The starting design is a 65-residue minibinder that lies against an F5/8 type C domain-containing protein from Bacillales, pairing its strands with the target's through backbone hydrogen bonds.

Target sequence: MNSSGNGAGPVTGVTVKNITVRDIGESYAKIEGQEGALITNLTFENVYMPGSTTPATTLQEMNFTDRAYYGGVTILPVQNPEPAPAPRTNLARLHPAVISSNDNAVDSAPLAFDGNLSTRAGTKRAVDPGWLQVDLGSMKTINEVHLYWDTAYGKSYQIQISGNGTDWTLVYTTDGKGGLEKITFNPVQTRYVRMYGTERATQYGYSLREFEVYGP

Starting design: GYPVGENTLILEFFFVAEAETPDGEEKDVDVELIIIIDLKTKQVLIIERTNEDLDPDINVEVTVN

Predicted starting complex, target first:
């Protein structure tokens, strides 16, 4: 099994770039580390704050106030902003889908993959776990999932992958807040992708208006 | 709740970004952007959450060396 990481050995640097902030929200930006896990080469590049045409040069300018277990930071001046990436194709659209259970026939699995945010797929109420999967048709490289949750969202869920539709590998576990959630991860090879809900947020099931899958 | 391992770096940003409505107009969307980096495996998780059913045009690139 090949390693899924980007290269071997310890991290020597992290670069975060190309963020444009139009307005500062109510919460401060945060840099949080674990005790005993320090990083000394965190670089911010091309971070634009409200009302500025030049990139931010300090953590305070970027509204960072809550920090723990943090090392040095390098904030690079803008060279030339990178252009926006080309639009990507949703690899899951109109592909065969299976849902773990249905609360009713109206909320069937294909409705999360039809490109219509007014329809939804939904699992049976009061049942955990609950999941919704899609067959991408062939092995694909993917690195990003978009979940358009309906009111009945997953309070805890996983993104899982499979080459055969029966043997599943965990990609990520996260707490959900509903709404539109985009999850980006290191590229992986897979044919099947599923949202595997472990805790419902409501008395109902897991309900998705759309489940989109993207590659690099 | 995010996945937090022994060697995890978490960056959180809260800002407003612009999204296009189905009618072709522009609307401001509140965004929570969370970048989680496992410093041992170099795995990166980026979570973007919005307060609207609109997809803001946000260009974030994370490189781990």
């Amino acid at each position: 099994m090949n390693s899924s990481g980007n290269g071997a050995g310890p991290v020597t640097g992290v670069t975060v770039k190309n963020i444009t902030v139009r307005d500062i929200g109510e919460s401060y930006a945060k840099i949080e580390g674990q005790e005993g896990a320090l990083i000394t080469n965190l670089t911010f590049e091309n971070v634009y704050m409200p009302g500025s045409t030049t990139p931010a040069t300090t953590l305070q300018e970027m509204n960072f106030t809550d920090r723990a277990y943090y090392g040095g930071v390098t904030i690079l001046p803008v060279q030339n902003p990178e252009p926006a990436p080309a639009p990507r194709t949703n690899l899951a659209r109109l592909h065969p889908a299976v849902i773990s259970s249905n609360d009713n026939a109206v909320d069937s699995a294909p409705l999360a993959f039809d490109g219509n945010l007014s329809t939804r797929a939904g699992t049976k109420r009061a049942v955990d776990p609950g999941w919704l999967q899609v067959d991408l048709g062939s092995m694909k490289t993917i690195n990003e999932v978009h979940l358009y949750w309906d009111t009945a969202y997953g309070k805890s869920y996983q993104i899982q992958i499979s080459g055969n539709g029966t043997d599943w590998t965990l990609v990520y576990t996260t707490d959900g807040k509903g709404g539109l959630e985009k999850i980006t991860f290191n590229p992986v090879q897979t044919r099947y992708v599923r949202m595997y809900g472990t805790e419902r947020a409501t008395q109902y099931g897991y309900s998705l208006r759309e489940f989109e899958v993207y590659g690099p | 709740g995010y996945p937090v391992g022994e060697n995890t770096l978490i960056l959180e940003f809260f800002f407003v970004a612009e999204a296009e409505t189905p009618d072709g107009e522009e609307k401001d969307v509140d965004v929570e952007l969370i970048i989680i980096i496992d410093l041992k495996t170099k795995q990166v998780l980026i979570i973007e959450r919005t307060n609207e059913d609109l997809d803001p045009d946000i260009n974030v690139e994370v490189t781990v060396n």

The binder's first strand runs beside target Lys30 and Glu32, its third beside Leu180 to Thr184, and its fourth beside Thr12 to Lys17. All structures and outcomes here are computed predictions, not laboratory measurements. Each variant is built on and compared with the current lead, the best design so far, which begins as the starting design.

The first variant combines V4T and A17N. Binder Val4 rests on target Gln34, while Ala17 only grazes target Arg22. With both replacements, the binder likely ranks below the current lead. No reliable pose emerges, and the two effects cannot be separated.

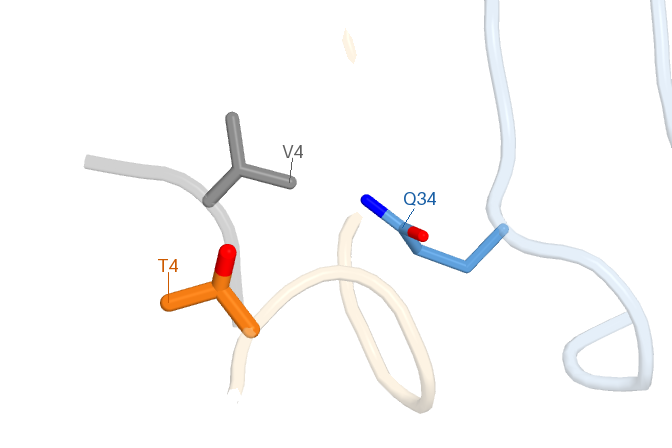
V4T is overlaid on the earlier pose near Gln34, with the old side chain gray, the new one orange and target residues blue. Dashes in these pictures mark polar contacts in a single prediction; only those that persist from model to model count as bonds in the text.

F15W enlarges a first-strand ring that lies against target Val21. After this replacement, the binder is predicted to lose affinity relative to the current lead. Its placement becomes uncertain, perhaps because the larger indole does not fit there.

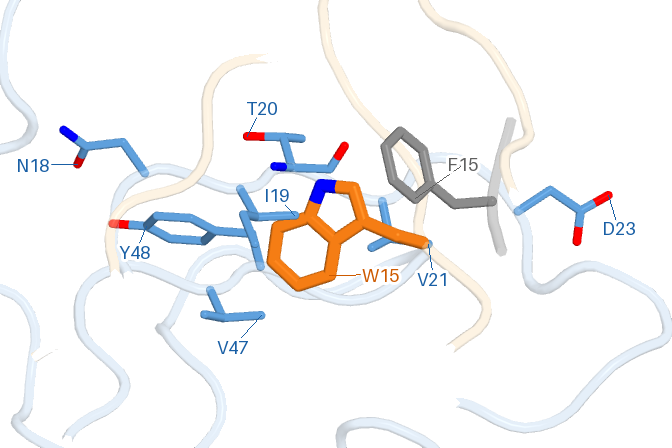
F15W is overlaid on the earlier pose near target Ile19, Val21 and Asp23.

L9Q and R49K come together. Binder Leu9 contacts target Ile39 and Leu42, while Arg49 forms a salt bridge with target Glu181 and a hydrogen bond to the Asp175 backbone. Predicted affinity declines, and no dependable pose remains. Glutamine may suit the nonpolar patch poorly, or lysine may miss arginine's reach and hydrogen bonding.

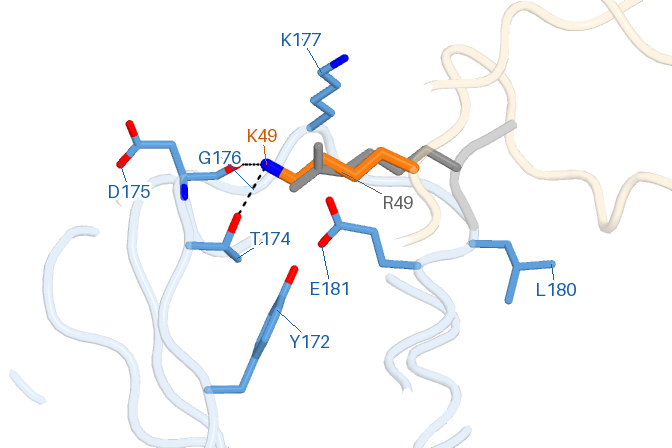
R49K is shown with target Asp175, Lys177 and Glu181.

I46Y alters a third-strand residue that pairs its backbone with target Thr184 and leans on that residue. With tyrosine, the binder likely ranks below the current lead. The complex is poorly defined, and a compact, branched side chain may fit this spot better.

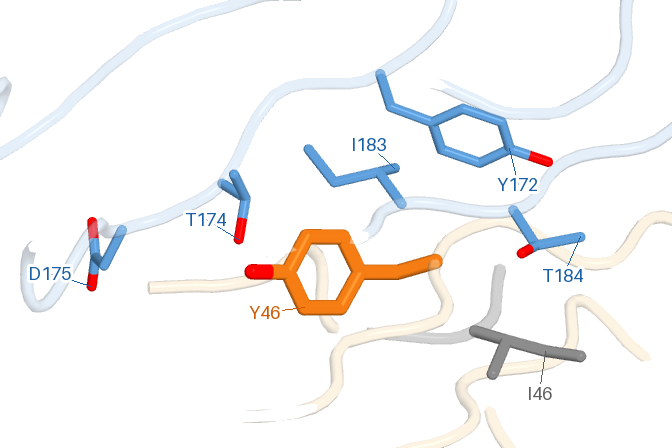
I46Y is overlaid on the earlier pose near target Tyr172, Ile183 and Thr184.

E12Y replaces a glutamate that pairs with and lies against target Lys30, close to the like charge of target Glu32. The binder is expected to show a loss in affinity. It finds no convincing pose, so any relief from charge repulsion may be outweighed by the ring's bulk.

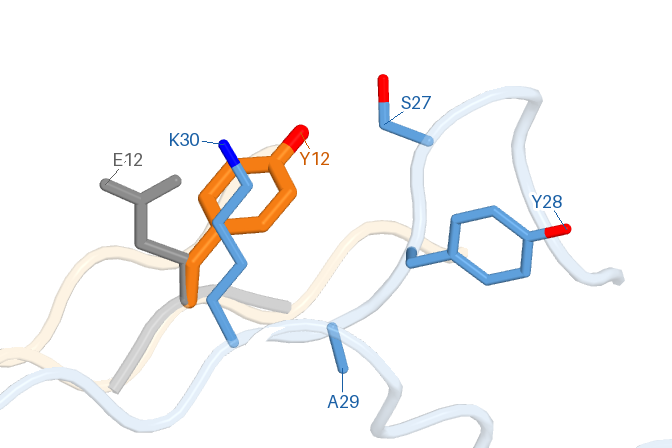
E12Y is overlaid on the earlier pose near target Tyr28 and Lys30.

T50Y changes a residue whose contact is a backbone pairing with target Leu180. Predicted affinity improves, and this variant becomes the current lead. Tyr50 keeps the pairing and adds side-chain contact with target Leu180 and Lys182. The ring probably covers nonpolar surface that threonine cannot reach, including the hydrocarbon stem of the lysine.

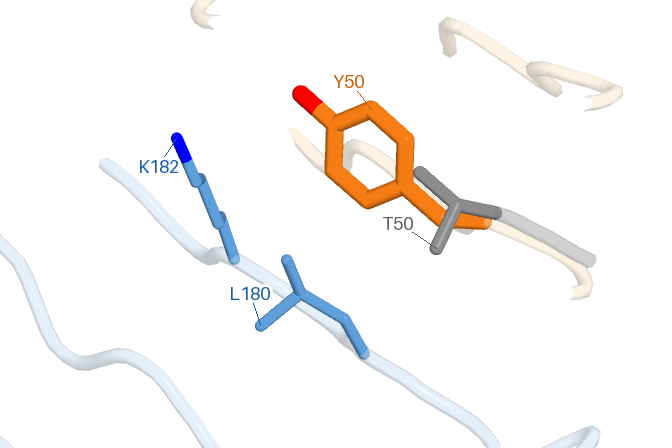
T50Y is shown with target Leu180 and Lys182.

R49E reverses a charge. In the current lead, binder Arg49 forms salt bridges with target Asp175 and Glu181 and hydrogen bonds to Thr174. With glutamate, the binder likely ranks far below the current lead. No reliable pose survives. Although target Lys177 is nearby, the acidic neighbors probably dominate and repel the new carboxylate.

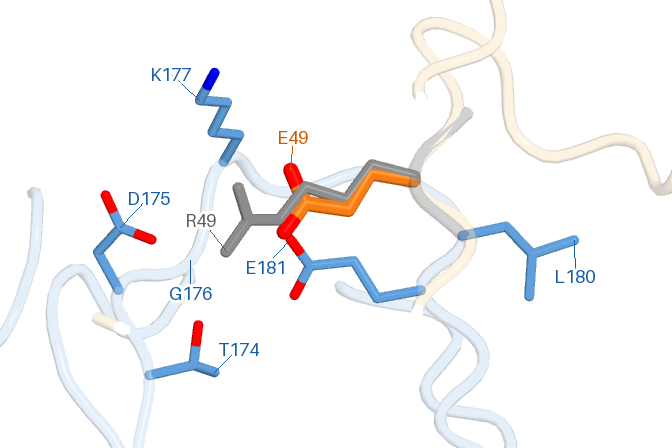
R49E is overlaid on the earlier pose near target Asp175, Lys177 and Glu181.

L11F is paired with V62P. Binder Leu11 sits against target Ile31 and Leu42, and Val62 brushes target Val14, Thr15 and Val16. The binder is predicted to suffer a large loss in affinity, with no clear placement. Phenylalanine could crowd its site, or proline, which lacks a backbone NH, could disrupt the fourth strand.

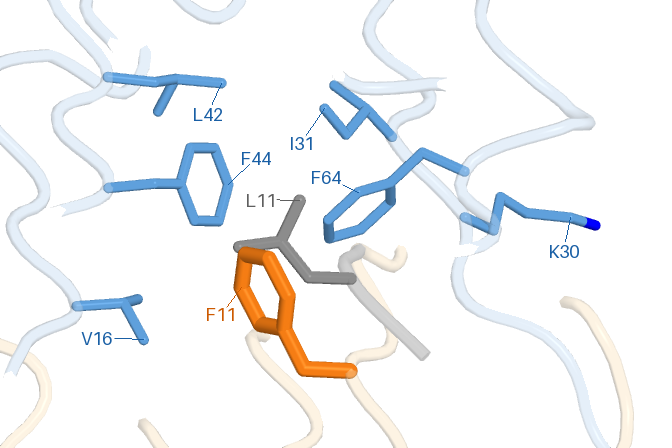
L11F is shown with target Ile31, Leu42, Phe44 and Phe64.

V16W comes with L54I. Binder Val16 makes backbone hydrogen bonds with target Arg22 and Asp23, while Leu54 scarcely meets target Leu180. Predicted affinity declines steeply, and the pose is uncertain. Tryptophan is the more drastic change, but neither replacement is tested alone.

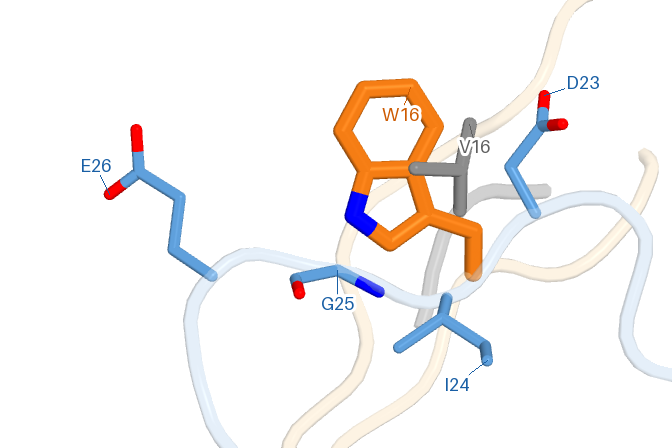
V16W is shown with target Asp23, Ile24, Gly25 and Glu26.

V62Q changes only the valine that brushes target Val14 to Val16. With glutamine, the binder likely ranks far below the current lead, and it has no trustworthy pose. Such light contacts do not explain the result; valine may instead support the binder's own strand. The outcome also cautions against blaming L11F for the earlier paired loss.

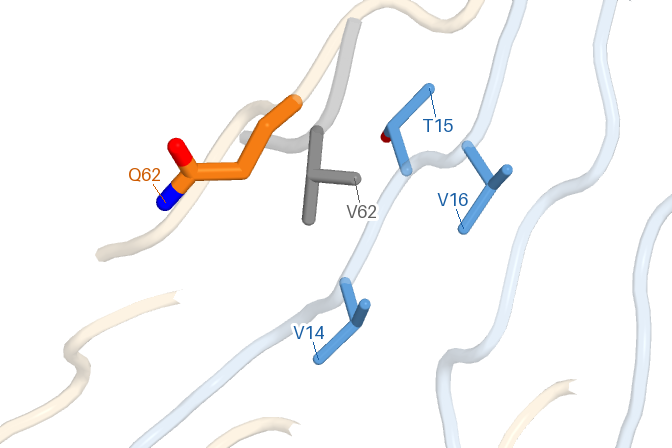
V62Q is overlaid on the earlier pose near target Val14, Thr15 and Val16.

L11I swaps the leucine against target Ile31 and Leu42 for its isomer. The binder is expected to gain affinity, and the replacement joins T50Y in the current lead. Ile11 keeps both contacts and also reaches target Phe44 and Phe64. Branching nearer the backbone favors strands and appears to fill this hydrophobic site better without adding volume.

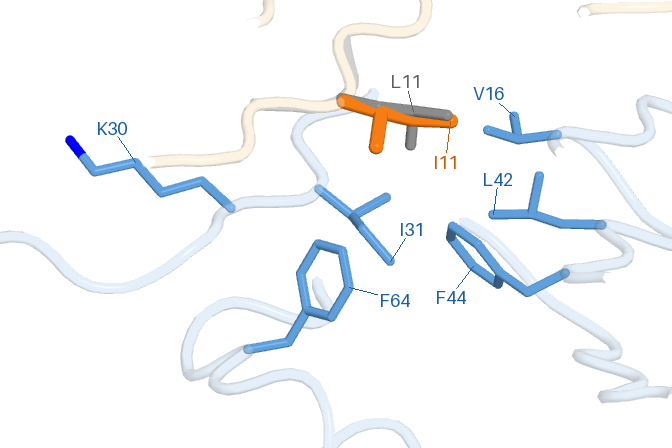
L11I is shown with target Ile31, Leu42, Phe44 and Phe64.

D53P replaces a loop aspartate that forms a salt bridge with target Arg209. Predicted affinity improves, so the replacement is carried forward. Pro53 nestles against target Gly179 and Arg209, while elsewhere binder Ile47 moves from target Ile183 to Tyr172. Close packing and a stiffer loop may be worth more than the ion pair, since exposed salt bridges compete with water.

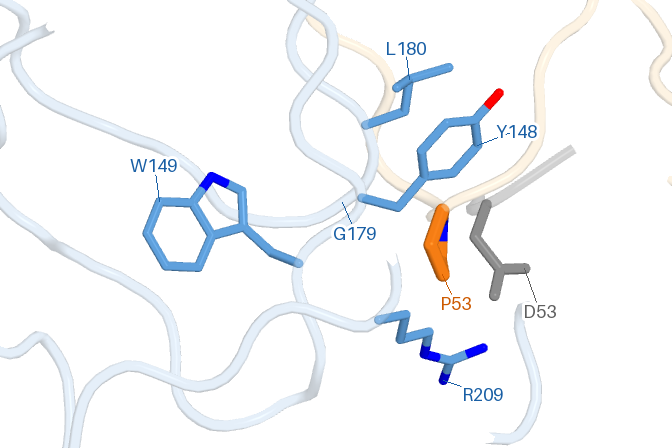
D53P is shown with target Gly179, Leu180 and Arg209.

N59L alters a loop asparagine resting on target Pro85. With leucine, the binder likely ranks far below the current lead. Leu59 only skims target Lys17 and Asn18. Binder Glu32 loses its salt bridge to target Lys177, and binder Ile46 and Pro53 lose packing on target Thr184 and Gly179. These scattered losses suggest that asparagine helps shape a loop that positions the rest.

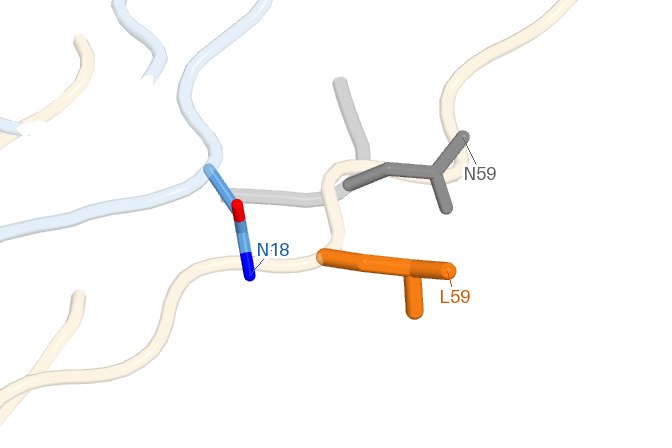
N59L is shown near target Asn18, with the earlier binder overlaid on the new pose.

E12Q and D57G arrive together. Binder Glu12 still pairs with target Lys30, while Asp57 has no consistent partner. The binder is predicted to gain affinity, and both replacements enter the current lead. Gln12 preserves the contacts with Lys30, and Gly57 lightly touches target Arg22. Less negative charge or a more accommodating loop could help, but the contacts do not show which replacement matters.

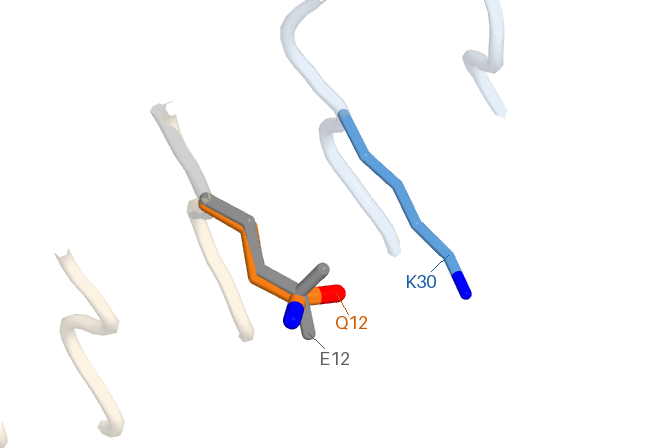
E12Q is shown with target Lys30.

I46E puts a charge on the residue lying against target Thr184. Predicted affinity declines sharply, leaving no credible pose. Together with I46Y, this suggests that the position needs a compact, nonpolar side chain suited to a strand.

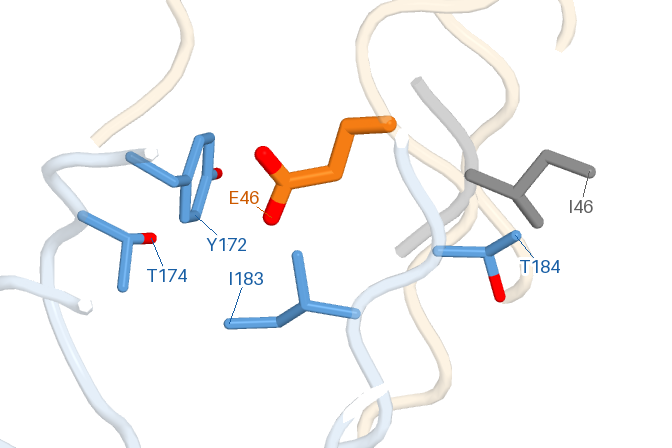
I46E is overlaid on the earlier pose near target Tyr172, Ile183 and Thr184.

Q12I replaces the glutamine paired with target Lys30. With isoleucine, the binder likely ranks alongside the current lead, and Gln12 stays. Ile12 makes the same backbone and side-chain contacts, so the amide seems dispensable, even though the larger tyrosine fared poorly earlier.

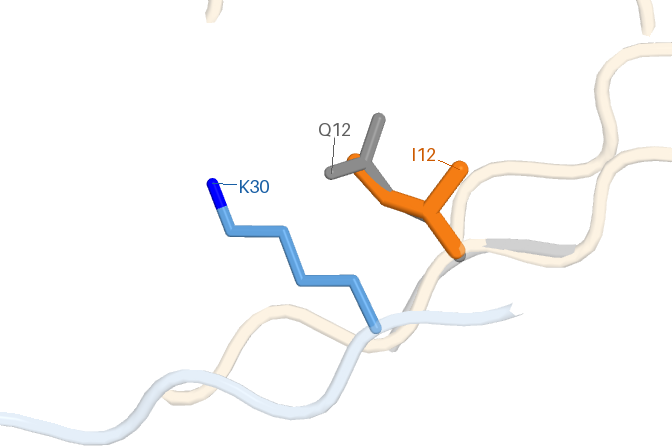
Q12I is shown with target Lys30.

A17E lengthens an alanine that now just grazes target Asp23. The binder is expected to show about the same affinity as the current lead, so Ala17 stays. Glu17 hydrogen bonds to the backbone of target Arg22, while binder Phe14 shifts its pairing from target Tyr28 to Gly25. The gains and losses may simply cancel.

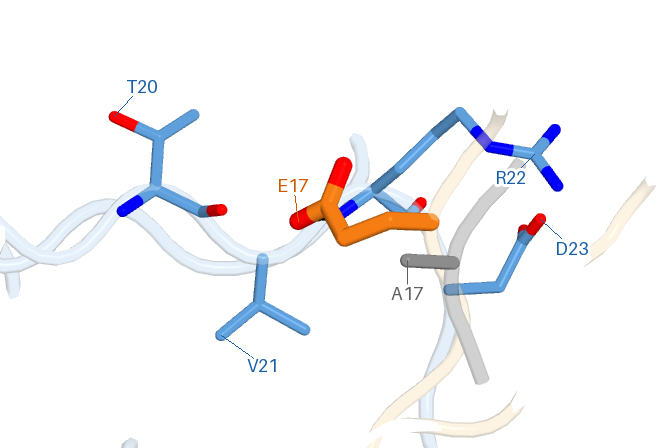
A17E is shown with target Thr20, Val21, Arg22 and Asp23.

The best design overall carries L11I, E12Q, T50Y, D53P and D57G. It is predicted to bind far better than the starting design, with a confidently modelled interface.

Final design: GYPVGENTLIIQFFFVAEAETPDGEEKDVDVELIIIIDLKTKQVLIIERYNEPLDPGINVEVTVN

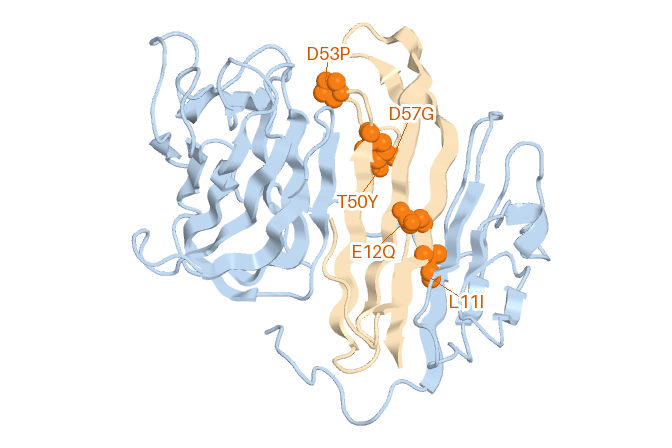
The final complex is shown with the target pale blue, the binder pale orange and side chains that differ from the start as orange spheres.

Against this target, the predictions favor keeping the backbone pairing of the binder's first, third and fourth strands and fitting side chains closely around it. On the first strand, binder Ile11 and Phe13 cover the hydrophobic surface around target Phe44 and Phe64, and Phe15 rests on target Val21. Binder position 12 accepts glutamine or isoleucine beside target Lys30. On the third strand, the predictions favor isoleucine at 46 against target Thr184, arginine at 49 facing target Glu181, and tyrosine at 50 across target Leu180 and Lys182. In the following loop, they favor proline at 53 against target Gly179 and Arg209.

The predictions argue against larger aromatic rings at binder positions 12, 15 and 46, and against negative charge at 46 or 49. They also favor retaining binder Asn59 and Val62, which appear to matter more than their modest contacts with the target would suggest.